Reading an antibody interface with tRNA 5-methylaminomethyl-2-thiouridine synthase

The starting design is an antibody Fv that sits over a loop near the start of its target sequence, from Bradyrhizobium tRNA 5-methylaminomethyl-2-thiouridine synthase. All structures and outcomes here are computed predictions; none comes from an assay.

Target: MHIYQFHIAGLRPFHDREGMELPDAETAWAEALRLVRDIEGSLQPGESWSLDVVEDGTTIFRISLATEDLRIRRGSGPATTMTRSKTL

Starting design: VH: QVQLVQSGAEVKKPGASVKVSCKASGYEDGMEAIHWVRQAPGQGLEWMGYILVLINRLSYHQNFKDRVTMTRDTSISTAYMELSRLRSDDTAVYYCAREVDGDDEENGMDIWGQGTTVTVSS VL: DIVMSQSPSSLSASVGDRVTITCKSSQSIYDSYEGENVLAWYQQKPGKSPKLLIYWASNRASGVPDRFSGSGSGTDFTLTISSLQPEDFATYYCQQRLRGYTFGQGTKLEIK

Predicted complex (target, then binder):
């Protein structure tokens, strides 16, 4: 049994302090895939995220997803705040 | 302004179930956790569990894990806690509380519902 | 479970007194990822919902008066009220938020 943490980075970040006690990394991967399906349900065009699976303090897996909303002109959509940090 | 509004008081018999609702009146940018905490008369606060609303991630305290079910309906911004096989020592005020963990956010259960009194009597 | 033990269970004090409440965890509640001790303090007045006072052991929540301060690390934590006011009559709870989000048993503060 190990403590596995599932950290989410992106527009809606989550730091998993508690973690989950799971028997092995294979079980942790199955849980990671389950979380991906839930995140996907709330995902909007143009959003990106990553999920880190940490086993006892060591990152062992990463899942990343990026989407683009090609209806939106460059830097003019809902993500305008992020473009303000870039030099143009 | 964010508020958590809970359903009204309940009177139950032993062996029944109770389902308490917790409606959020606002939306926060970030990963929202709804915690459930109860307080028996004259006693301290007892953490029961949480649900992460967006990803349906659950955590139950071991004392409740076989009797509690936490759910949510994101379309109406409402979380639910159902406690089954009630007994007289489940008489308490049940609170929902919100925690948002994000950059520059206060870290903790900073918004609490008004509480729902559940009385279990034979 | 991480057990949180508060001391004292109750105390009486006068307006203007300095009050200290301690909280001890059964294991370290330092989160190496955040670099913080994940301890919160709450105030609860009779018939009311709890109110967050302190997070990360020492950070005051918004709107909390300067007379409230938190300190400590690892397993030993303290809430201090530097000059007790009549509105500070309440029960105070510590909470670890590392695993299982457990509360201390509470400290009832009575104003004499």
């Amino acid at each position: 049994m190990h403590i596995y943490q599932f950290h989410i980075a992106g527009l809606r970040p989550f730091h998993d302090r508690e973690g989950m006690e799971l028997p092995d990394a294979e079980t942790a991967w199955a849980e990671a895939l389950r979380l991906v399906r839930d995140i996907e349900g709330s995902l909007q065009p143009g959003e990106s995220w990553s999920l880190d699976v940490v086993e006892d303090g060591t990152t062992i897996f990463r899942i990343s997803l990026a989407t683009e909303d090609l209806r939106i002109r460059r830097g003019s959509g809902p993500a305008t705040t992020m473009t303000r940090s870039k030099t143009l | 302004q964010v508020q958590l509004v809970q359903s009204g008081a309940e009177v139950k018999k032993p062996g029944a179930s109770v389902k308490v609702s917790c409606k959020a009146s606002g939306y926060e940018d970030g990963m929202e956790a709804i915690h459930w905490v109860r307080q028996a008369p004259g006693q301290g606060l007892e953490w029961m569990g949480y649900i992460l609303v967006l990803i349906n991630r659950l955590s139950y305290h071991q004392n409740f894990k076989d009797r509690v079910t936490m759910t949510r309906d994101t379309s109406i911004s409402t979380a639910y806690m159902e406690l089954s096989r009630l007994r007289s020592d489940d008489t308490a005020v049940y609170y929902c509380a919100r925690e948002v963990d994000g950059d520059d956010e206060e870290n903790g259960m900073d918004i609490w519902g008004q509480g729902t009194t559940v009385t279990v009597s034979s | 479970d991480i057990v949180m033990s508060q001391s004292p269970s109750s105390l009486s004090a006068s307006v203007g007194d300095r009050v200290t409440i301690t909280c001890k965890s059964s294991q370290s509640i330092y989160d190496s990822y955040e670099g913080e001790n994940v301890l919160a303090w709450y105030q609860q007045k009779p018939g009311k919902s709890p109110k967050l006072l302190i997070y990360w052991a020492s950070n005051r929540a918004s709107g909390v008066p300067d007379r409230f301060s938190g300190s400590g690390s690892g397993t030993d934590f303290t809430l201090t009220i530097s000059s007790l006011q009549p509105e500070d009559f309440a029960t105070y709870y510590c909470q670890q938020r590392l695993r299982g989000y457990t509360f201390g048993q509470g400290t009832k503060l009575e104003i004499k």

Binder residues carry H: or L: for the heavy or light chain, and target residues have no prefix. Numbering is sequential along each chain.

H:Met31 and H:Leu52 rest on Phe14, H:Leu54 on Arg12, and H:Ile55 on Ile8 and Ile39. H:Arg57 forms a salt bridge with Asp16, while H:Tyr50 and H:Ser59 hydrogen-bond to Glu18. CDR-L1 covers His15, and both chains meet around Arg17.

The first variant combines H:M31W and L:Y33N, replacing side chains that lie against Phe14 and His15, respectively. It is predicted to impair binding, so the starting design remains the template, the best design so far. The model cannot place the variant reliably, leaving no contacts to interpret.

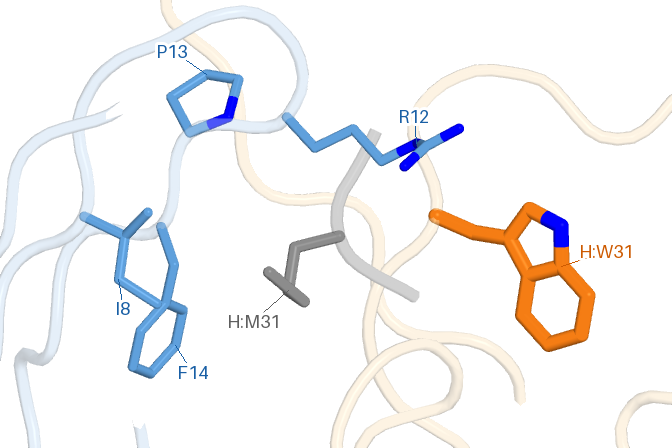
H:M31W laid onto the earlier pose near Ile8, Arg12, Pro13 and Phe14, with the old side chain gray, the new one orange and target residues blue. Dashes in these pictures mark polar contacts in a single prediction; the description keeps to bonds found in a majority of the models.

Next come H:L52Y, at a leucine resting on Phe14, and L:L98G, at one that grazes Arg17 and Glu18. Predicted binding is about the same, and the template stays. The tyrosine still meets Phe14, but the pose shifts: H:Ile55 and H:Arg57 gain packing on that ring while L:Asp31 loses its bonds to His15 and Arg17. These changes may cancel.

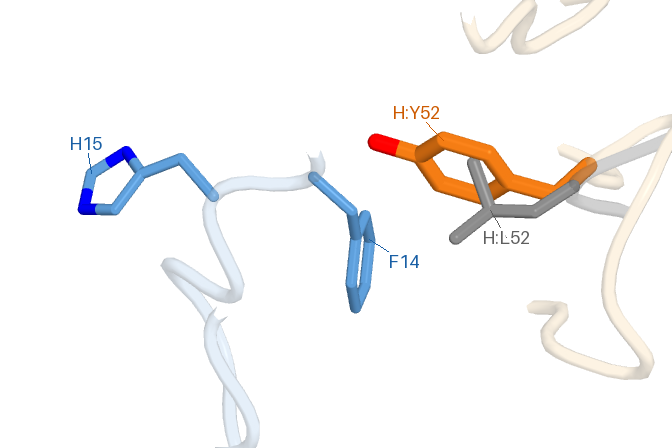
H:L52Y with Phe14 and His15.

H:N107W replaces a CDR-H3 asparagine that hydrogen-bonds to Arg17. This variant is less likely to bind, by the model, and is dropped. No dependable pose emerges, so it is only a guess that the indole is too bulky for this polar spot.

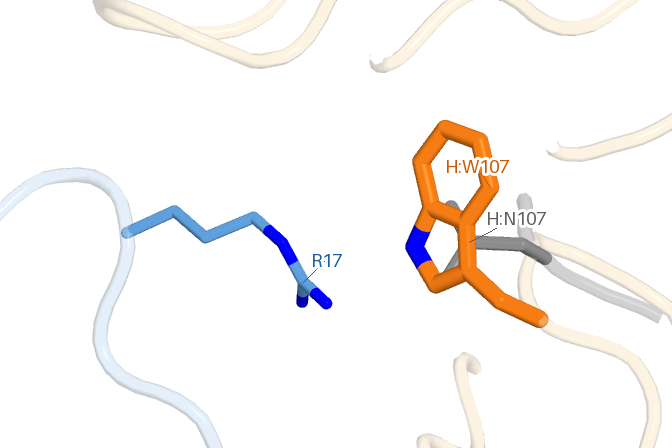
H:N107W beside Arg17.

H:D101F and L:R99G remove charges that make only glancing contact, the aspartate with Pro13 and His15 and the arginine with Ile3 and Glu18. The pair is predicted to improve binding and becomes the template. In a shifted pose, H:Phe101 lies against Phe14, L:Gly99 has no lasting contact, and the H:Ile55 backbone bonds to Arg34, though CDR-L1 loses some hold on His15. Aromatic packing plausibly helps, but removing the arginine may also contribute.

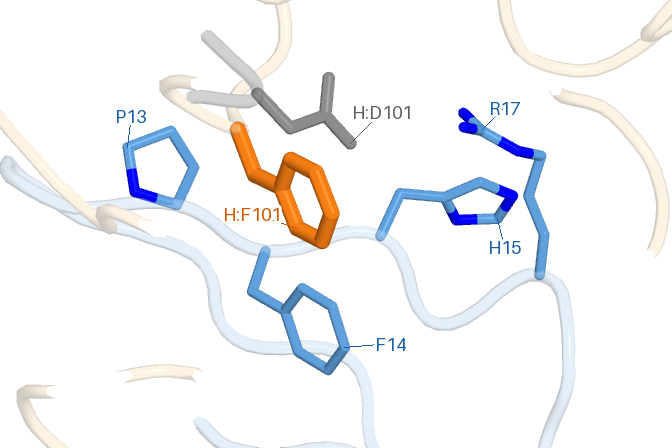
H:D101F with Pro13, Phe14, His15 and Arg17.

H:E28L changes a CDR-H1 glutamate that has no consistent contact with the target. It is predicted to stabilize the complex and is carried forward. The leucine has no regular partner either, yet H:Met31 gains Pro13 and the H:Asn56 backbone bonds to Arg34 and Asp38. The H:Ile55 bond to Arg34 and the L:Asp31 salt bridge disappear. The effect seems indirect, perhaps through loop conformation.

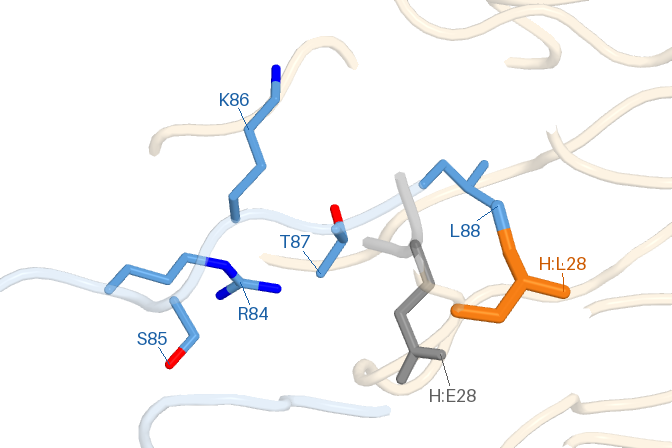
H:E28L with the target stretch from Arg84 to Leu88.

H:L54D puts a carboxylate in place of a CDR-H2 leucine that now leans on Ser42. The replacement is predicted to impair binding and is not kept. The aspartate forms salt bridges with Arg12 and Lys86, but H:Met31 comes away from Arg12 and Pro13, and H:Phe101 from Pro13. The new ion pairs probably fail to repay the lost nonpolar packing.

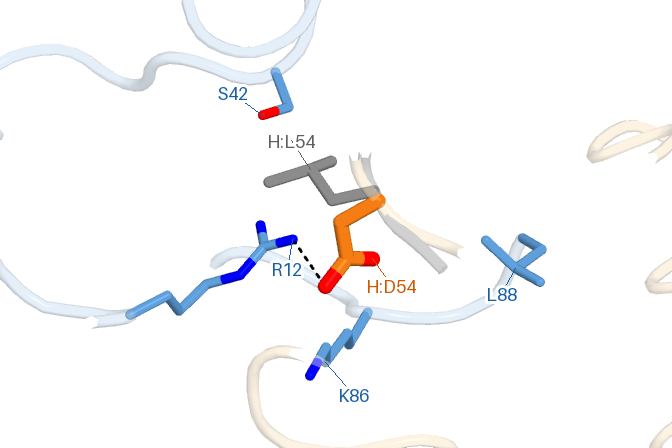
H:L54D among Arg12, Ser42, Lys86 and Leu88.

The next variant joins H:G30K to L:R97L. The glycine just brushes Arg12; the arginine bonds to Arg17 through its backbone, with the two positive side chains close together. The variant is more likely to bind, by the model, and takes over as template. L:Leu97 keeps the backbone bond, L:Asp31 and L:Trp56 close against Arg17, and H:Lys30 only skims Leu11 and Arg12. Relief of charge repulsion is the likeliest explanation, although neither replacement is tested alone.

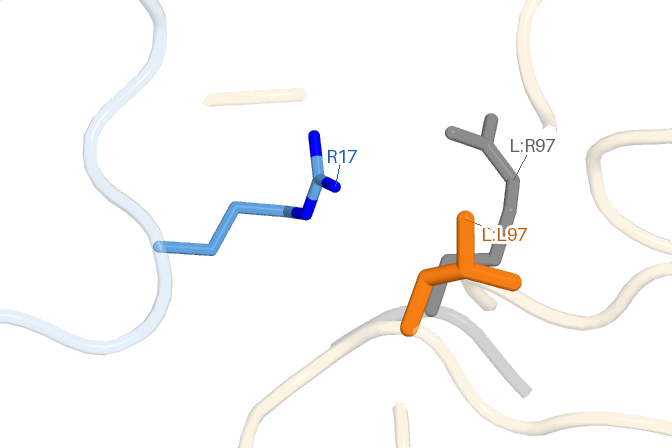
L:R97L beside Arg17.

H:L28T alters the leucine with no regular target partner, while H:F101Y adds a hydroxyl to the ring covering Pro13, Phe14 and His15. Together they are predicted to destabilize the complex, and both are dropped. The threonine also lacks a partner, and the tyrosine retains Phe14 and His15 but loses Pro13. Either that loss or an indirect effect in CDR-H1 could be responsible.

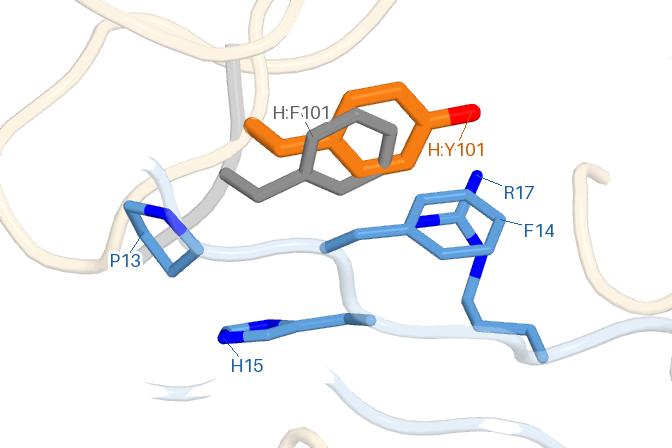
H:F101Y with Pro13, Phe14, His15 and Arg17.

H:L54G removes a side chain lying along Arg12, and L:D31N neutralizes one lying against Arg17. This combination is predicted to impair binding, leaving the template in place. The glycine hardly reaches Asp38, the asparagine hardly reaches Arg17, and packing on Pro13, Phe14 and Ile39 thins. A looser CDR-H2 and weaker attraction to Arg17 are both plausible costs.

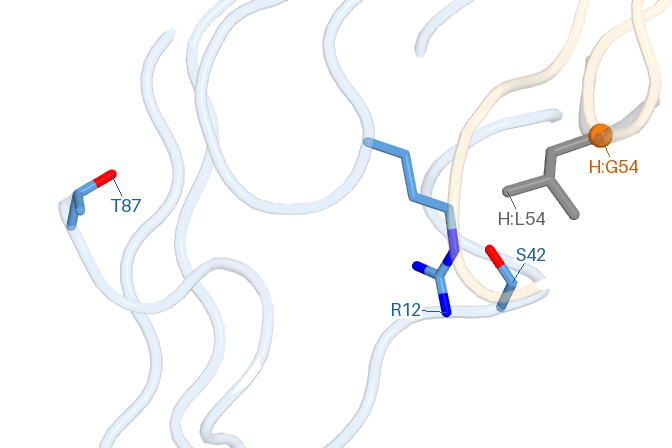
H:L54G with Arg12, Ser42 and Thr87.

L:L97Y puts a ring on the residue whose backbone bonds to Arg17. It is predicted to destabilize the complex severely, so leucine stays. The tyrosine preserves that bond and adds packing against Arg17, but H:Asn56 loses its backbone bonds to Arg34 and Asp38, and H:Met31 leaves Arg12. Accommodating a large side chain here may pull the heavy chain out of register.

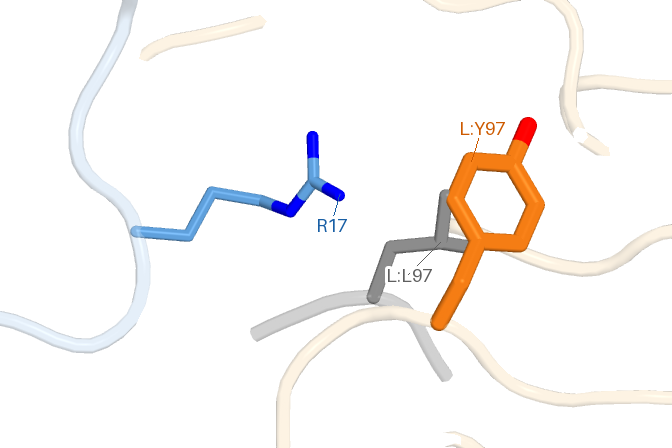
L:L97Y beside Arg17.

H:F101N exchanges the ring over Pro13, Phe14 and His15 for a small amide. By the model, the variant is less likely to bind, and it is set aside. The asparagine still touches Phe14 and His15 and adds hydrogen bonds to the His15 backbone and Arg17, but Pro13 loses contact with both this position and H:Met31. Polar bonds apparently do not substitute for a broad nonpolar face.

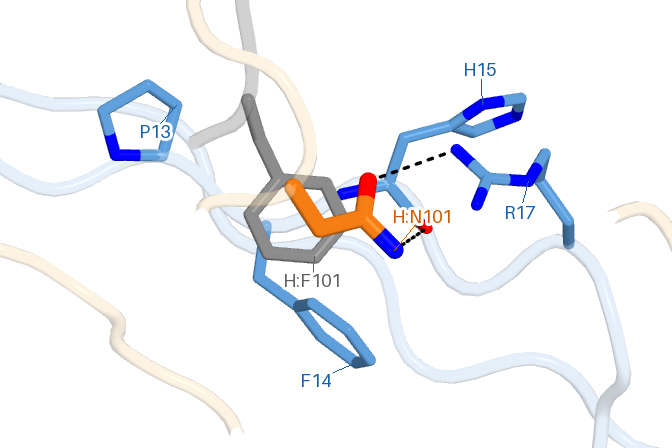
H:F101N with Pro13, Phe14, His15 and Arg17.

L:D31Q and L:E34H replace two CDR-L1 acids. Both lie against Arg17; the glutamate also forms a salt bridge with it, and touches and hydrogen-bonds to His15. The pair is predicted to impair binding greatly and is discarded. The glutamine stays on Arg17 and the histidine keeps the His15 contacts, but the salt bridge is gone, along with some heavy-chain packing. Arg17 seems to need negative charge nearby, though each acid's share is unresolved.

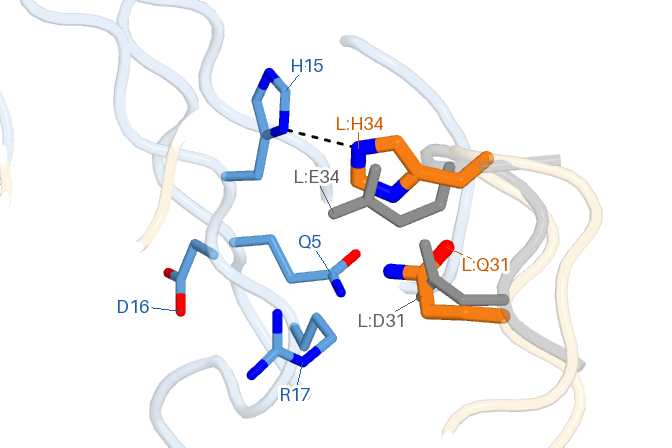
L:E34H and L:D31Q with Gln5, His15, Asp16 and Arg17.

L:G99H adds a side chain where glycine only just reaches Glu18. Predicted binding hardly moves, and the template keeps glycine. The histidine hydrogen-bonds to Glu18 while H:Ser59 ceases to, which looks like an exchange of partners with little net gain.

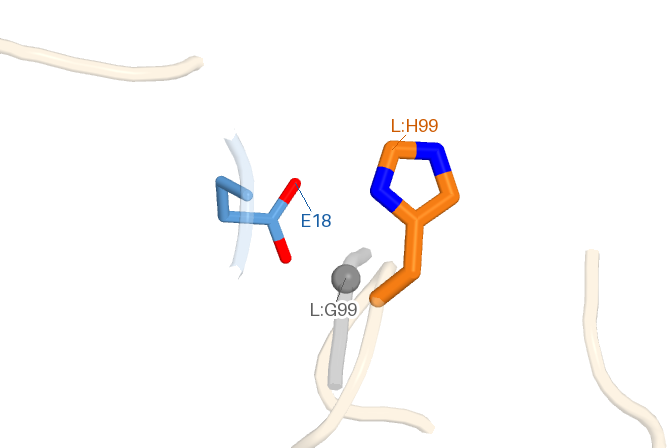
L:G99H beside Glu18.

H:F101Y now comes alone, again at the ring covering Pro13, Phe14 and His15. It is predicted to leave binding essentially unchanged and is not adopted. Tyrosine keeps the same partners, so either ring appears to fit. This points to H:L28T, alone or in combination, as the source of the earlier pair's loss.

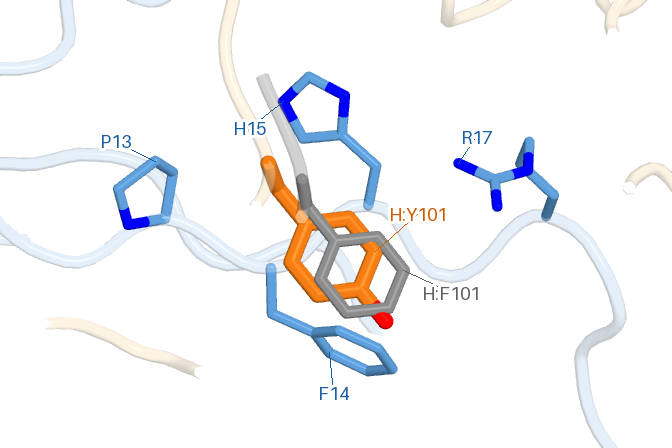
The single replacement H:F101Y with Pro13, Phe14, His15 and Arg17.

L:Y33F strips the hydroxyl from a ring touching His7 and His15, and L:G99I enlarges the glycine near Glu18. The variant is predicted to destabilize the complex and goes no further. The phenylalanine keeps only His15, the isoleucine presses on Glu18, and H:Phe101 loses His15. The cost could lie in reduced histidine packing or in setting a branched hydrocarbon against a carboxylate.

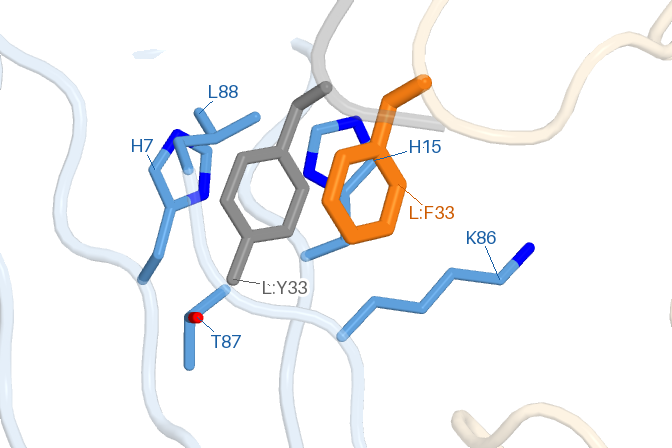
L:Y33F with His7, His15, Lys86, Thr87 and Leu88.

H:E99W replaces the CDR-H3 glutamate that forms a salt bridge with Arg17. The model makes this variant far less likely to bind, and the glutamate stays. Tryptophan scarcely meets Arg17, the pose moves, and H:Asn56 loses its bonds to Arg34 and Asp38. L:Asp31 picks up a salt bridge to Arg17, but that apparently cannot offset the lost charge and added bulk.

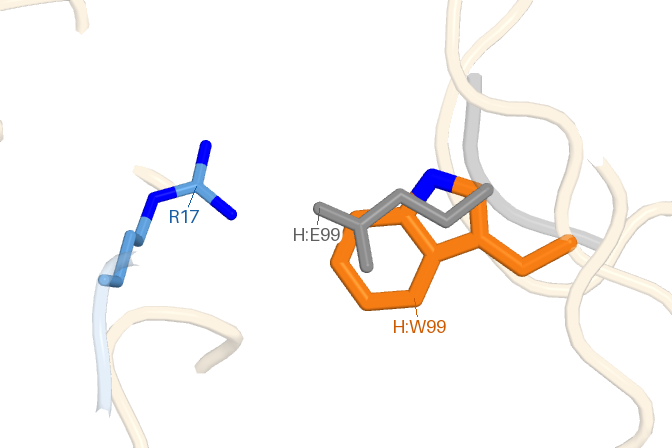
H:E99W beside Arg17.

H:N56D changes the residue whose backbone bonds to Arg34 and Asp38, and comes with L:G99H at the fringe of Glu18. Predicted stability is about level, so the template holds. The aspartate keeps the backbone bonds and gains a salt bridge to Arg34, but sits close to Asp38, so attraction and repulsion may balance. The histidine now bonds to the Arg17 backbone.

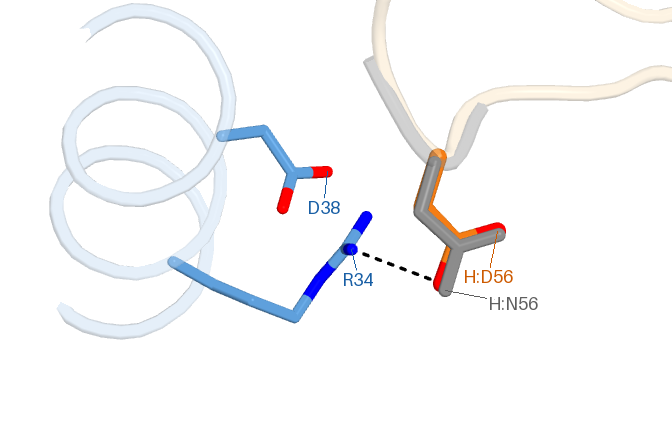
H:N56D with Arg34 and Asp38.

H:F101L and L:Y33G replace two rings, one on Pro13, Phe14 and His15, the other on His7 and His15. They are predicted to impair binding and are not retained. The leucine touches Phe14 and forms a main-chain hydrogen bond with His15 but misses Pro13, while the glycine has no stable contact. Reduced aromatic coverage at either site could explain this.

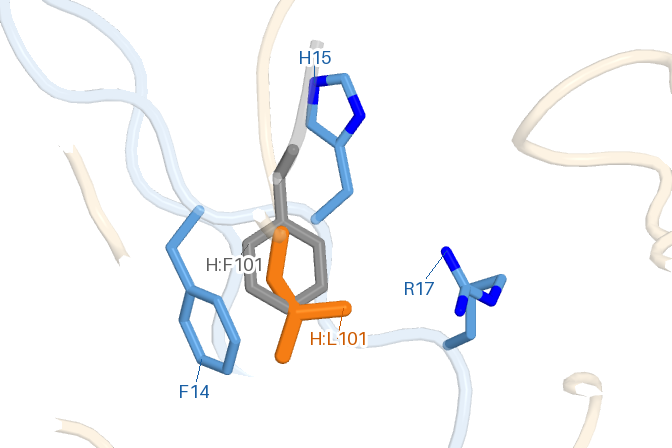
H:F101L with Phe14, His15 and Arg17, the old binder laid onto the new pose.

The best design overall is therefore the template carrying H:E28L, H:G30K, H:D101F, L:R97L and L:R99G. By the model, it is far more likely to bind than the starting design, and its interface is confidently predicted.

Final design: VH: QVQLVQSGAEVKKPGASVKVSCKASGYLDKMEAIHWVRQAPGQGLEWMGYILVLINRLSYHQNFKDRVTMTRDTSISTAYMELSRLRSDDTAVYYCAREVFGDDEENGMDIWGQGTTVTVSS VL: DIVMSQSPSSLSASVGDRVTITCKSSQSIYDSYEGENVLAWYQQKPGKSPKLLIYWASNRASGVPDRFSGSGSGTDFTLTISSLQPEDFATYYCQQLLGGYTFGQGTKLEIK

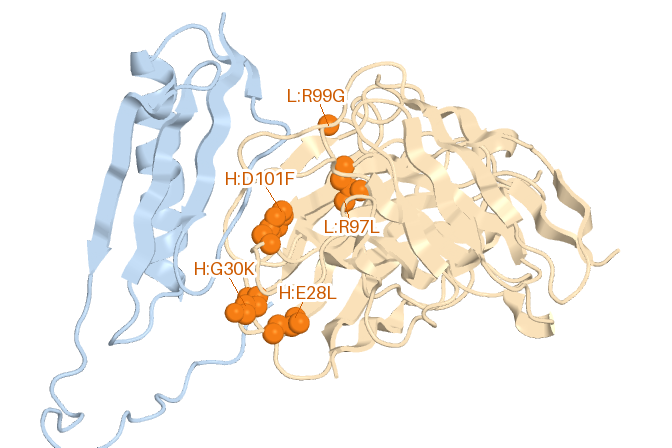
The whole final complex, with the target pale blue, the binder pale orange and side chains that differ from the start as orange spheres.

The predictions favor a binder that treats the target loop as a nonpolar patch followed by a charged one. From Arg12 to His15, they favor hydrophobic cover from H:Met31, H:Leu52 and H:Leu54, with phenylalanine or tyrosine at H:101 and L:Tyr33 across the histidines. Around Arg17 they favor acids, particularly the salt-bridging H:Glu99 and L:Glu34, with L:Asp31 alongside and a neutral, moderately sized residue at L:97. CDR-H2 completes the modelled interface, pairing H:Arg57 with Asp16, H:Ser59 with Glu18, and the H:Asn56 backbone with Arg34 and Asp38. Leucine is preferred at H:28, for reasons that direct contacts do not explain.

The predictions argue against bulky aromatics beside Arg17 at H:99, H:107 or L:97, against small polar residues at H:54 or H:101, and probably against positive charge at L:97. An added hydrogen bond or salt bridge brings no predicted benefit when it comes at the expense of the packing over Pro13.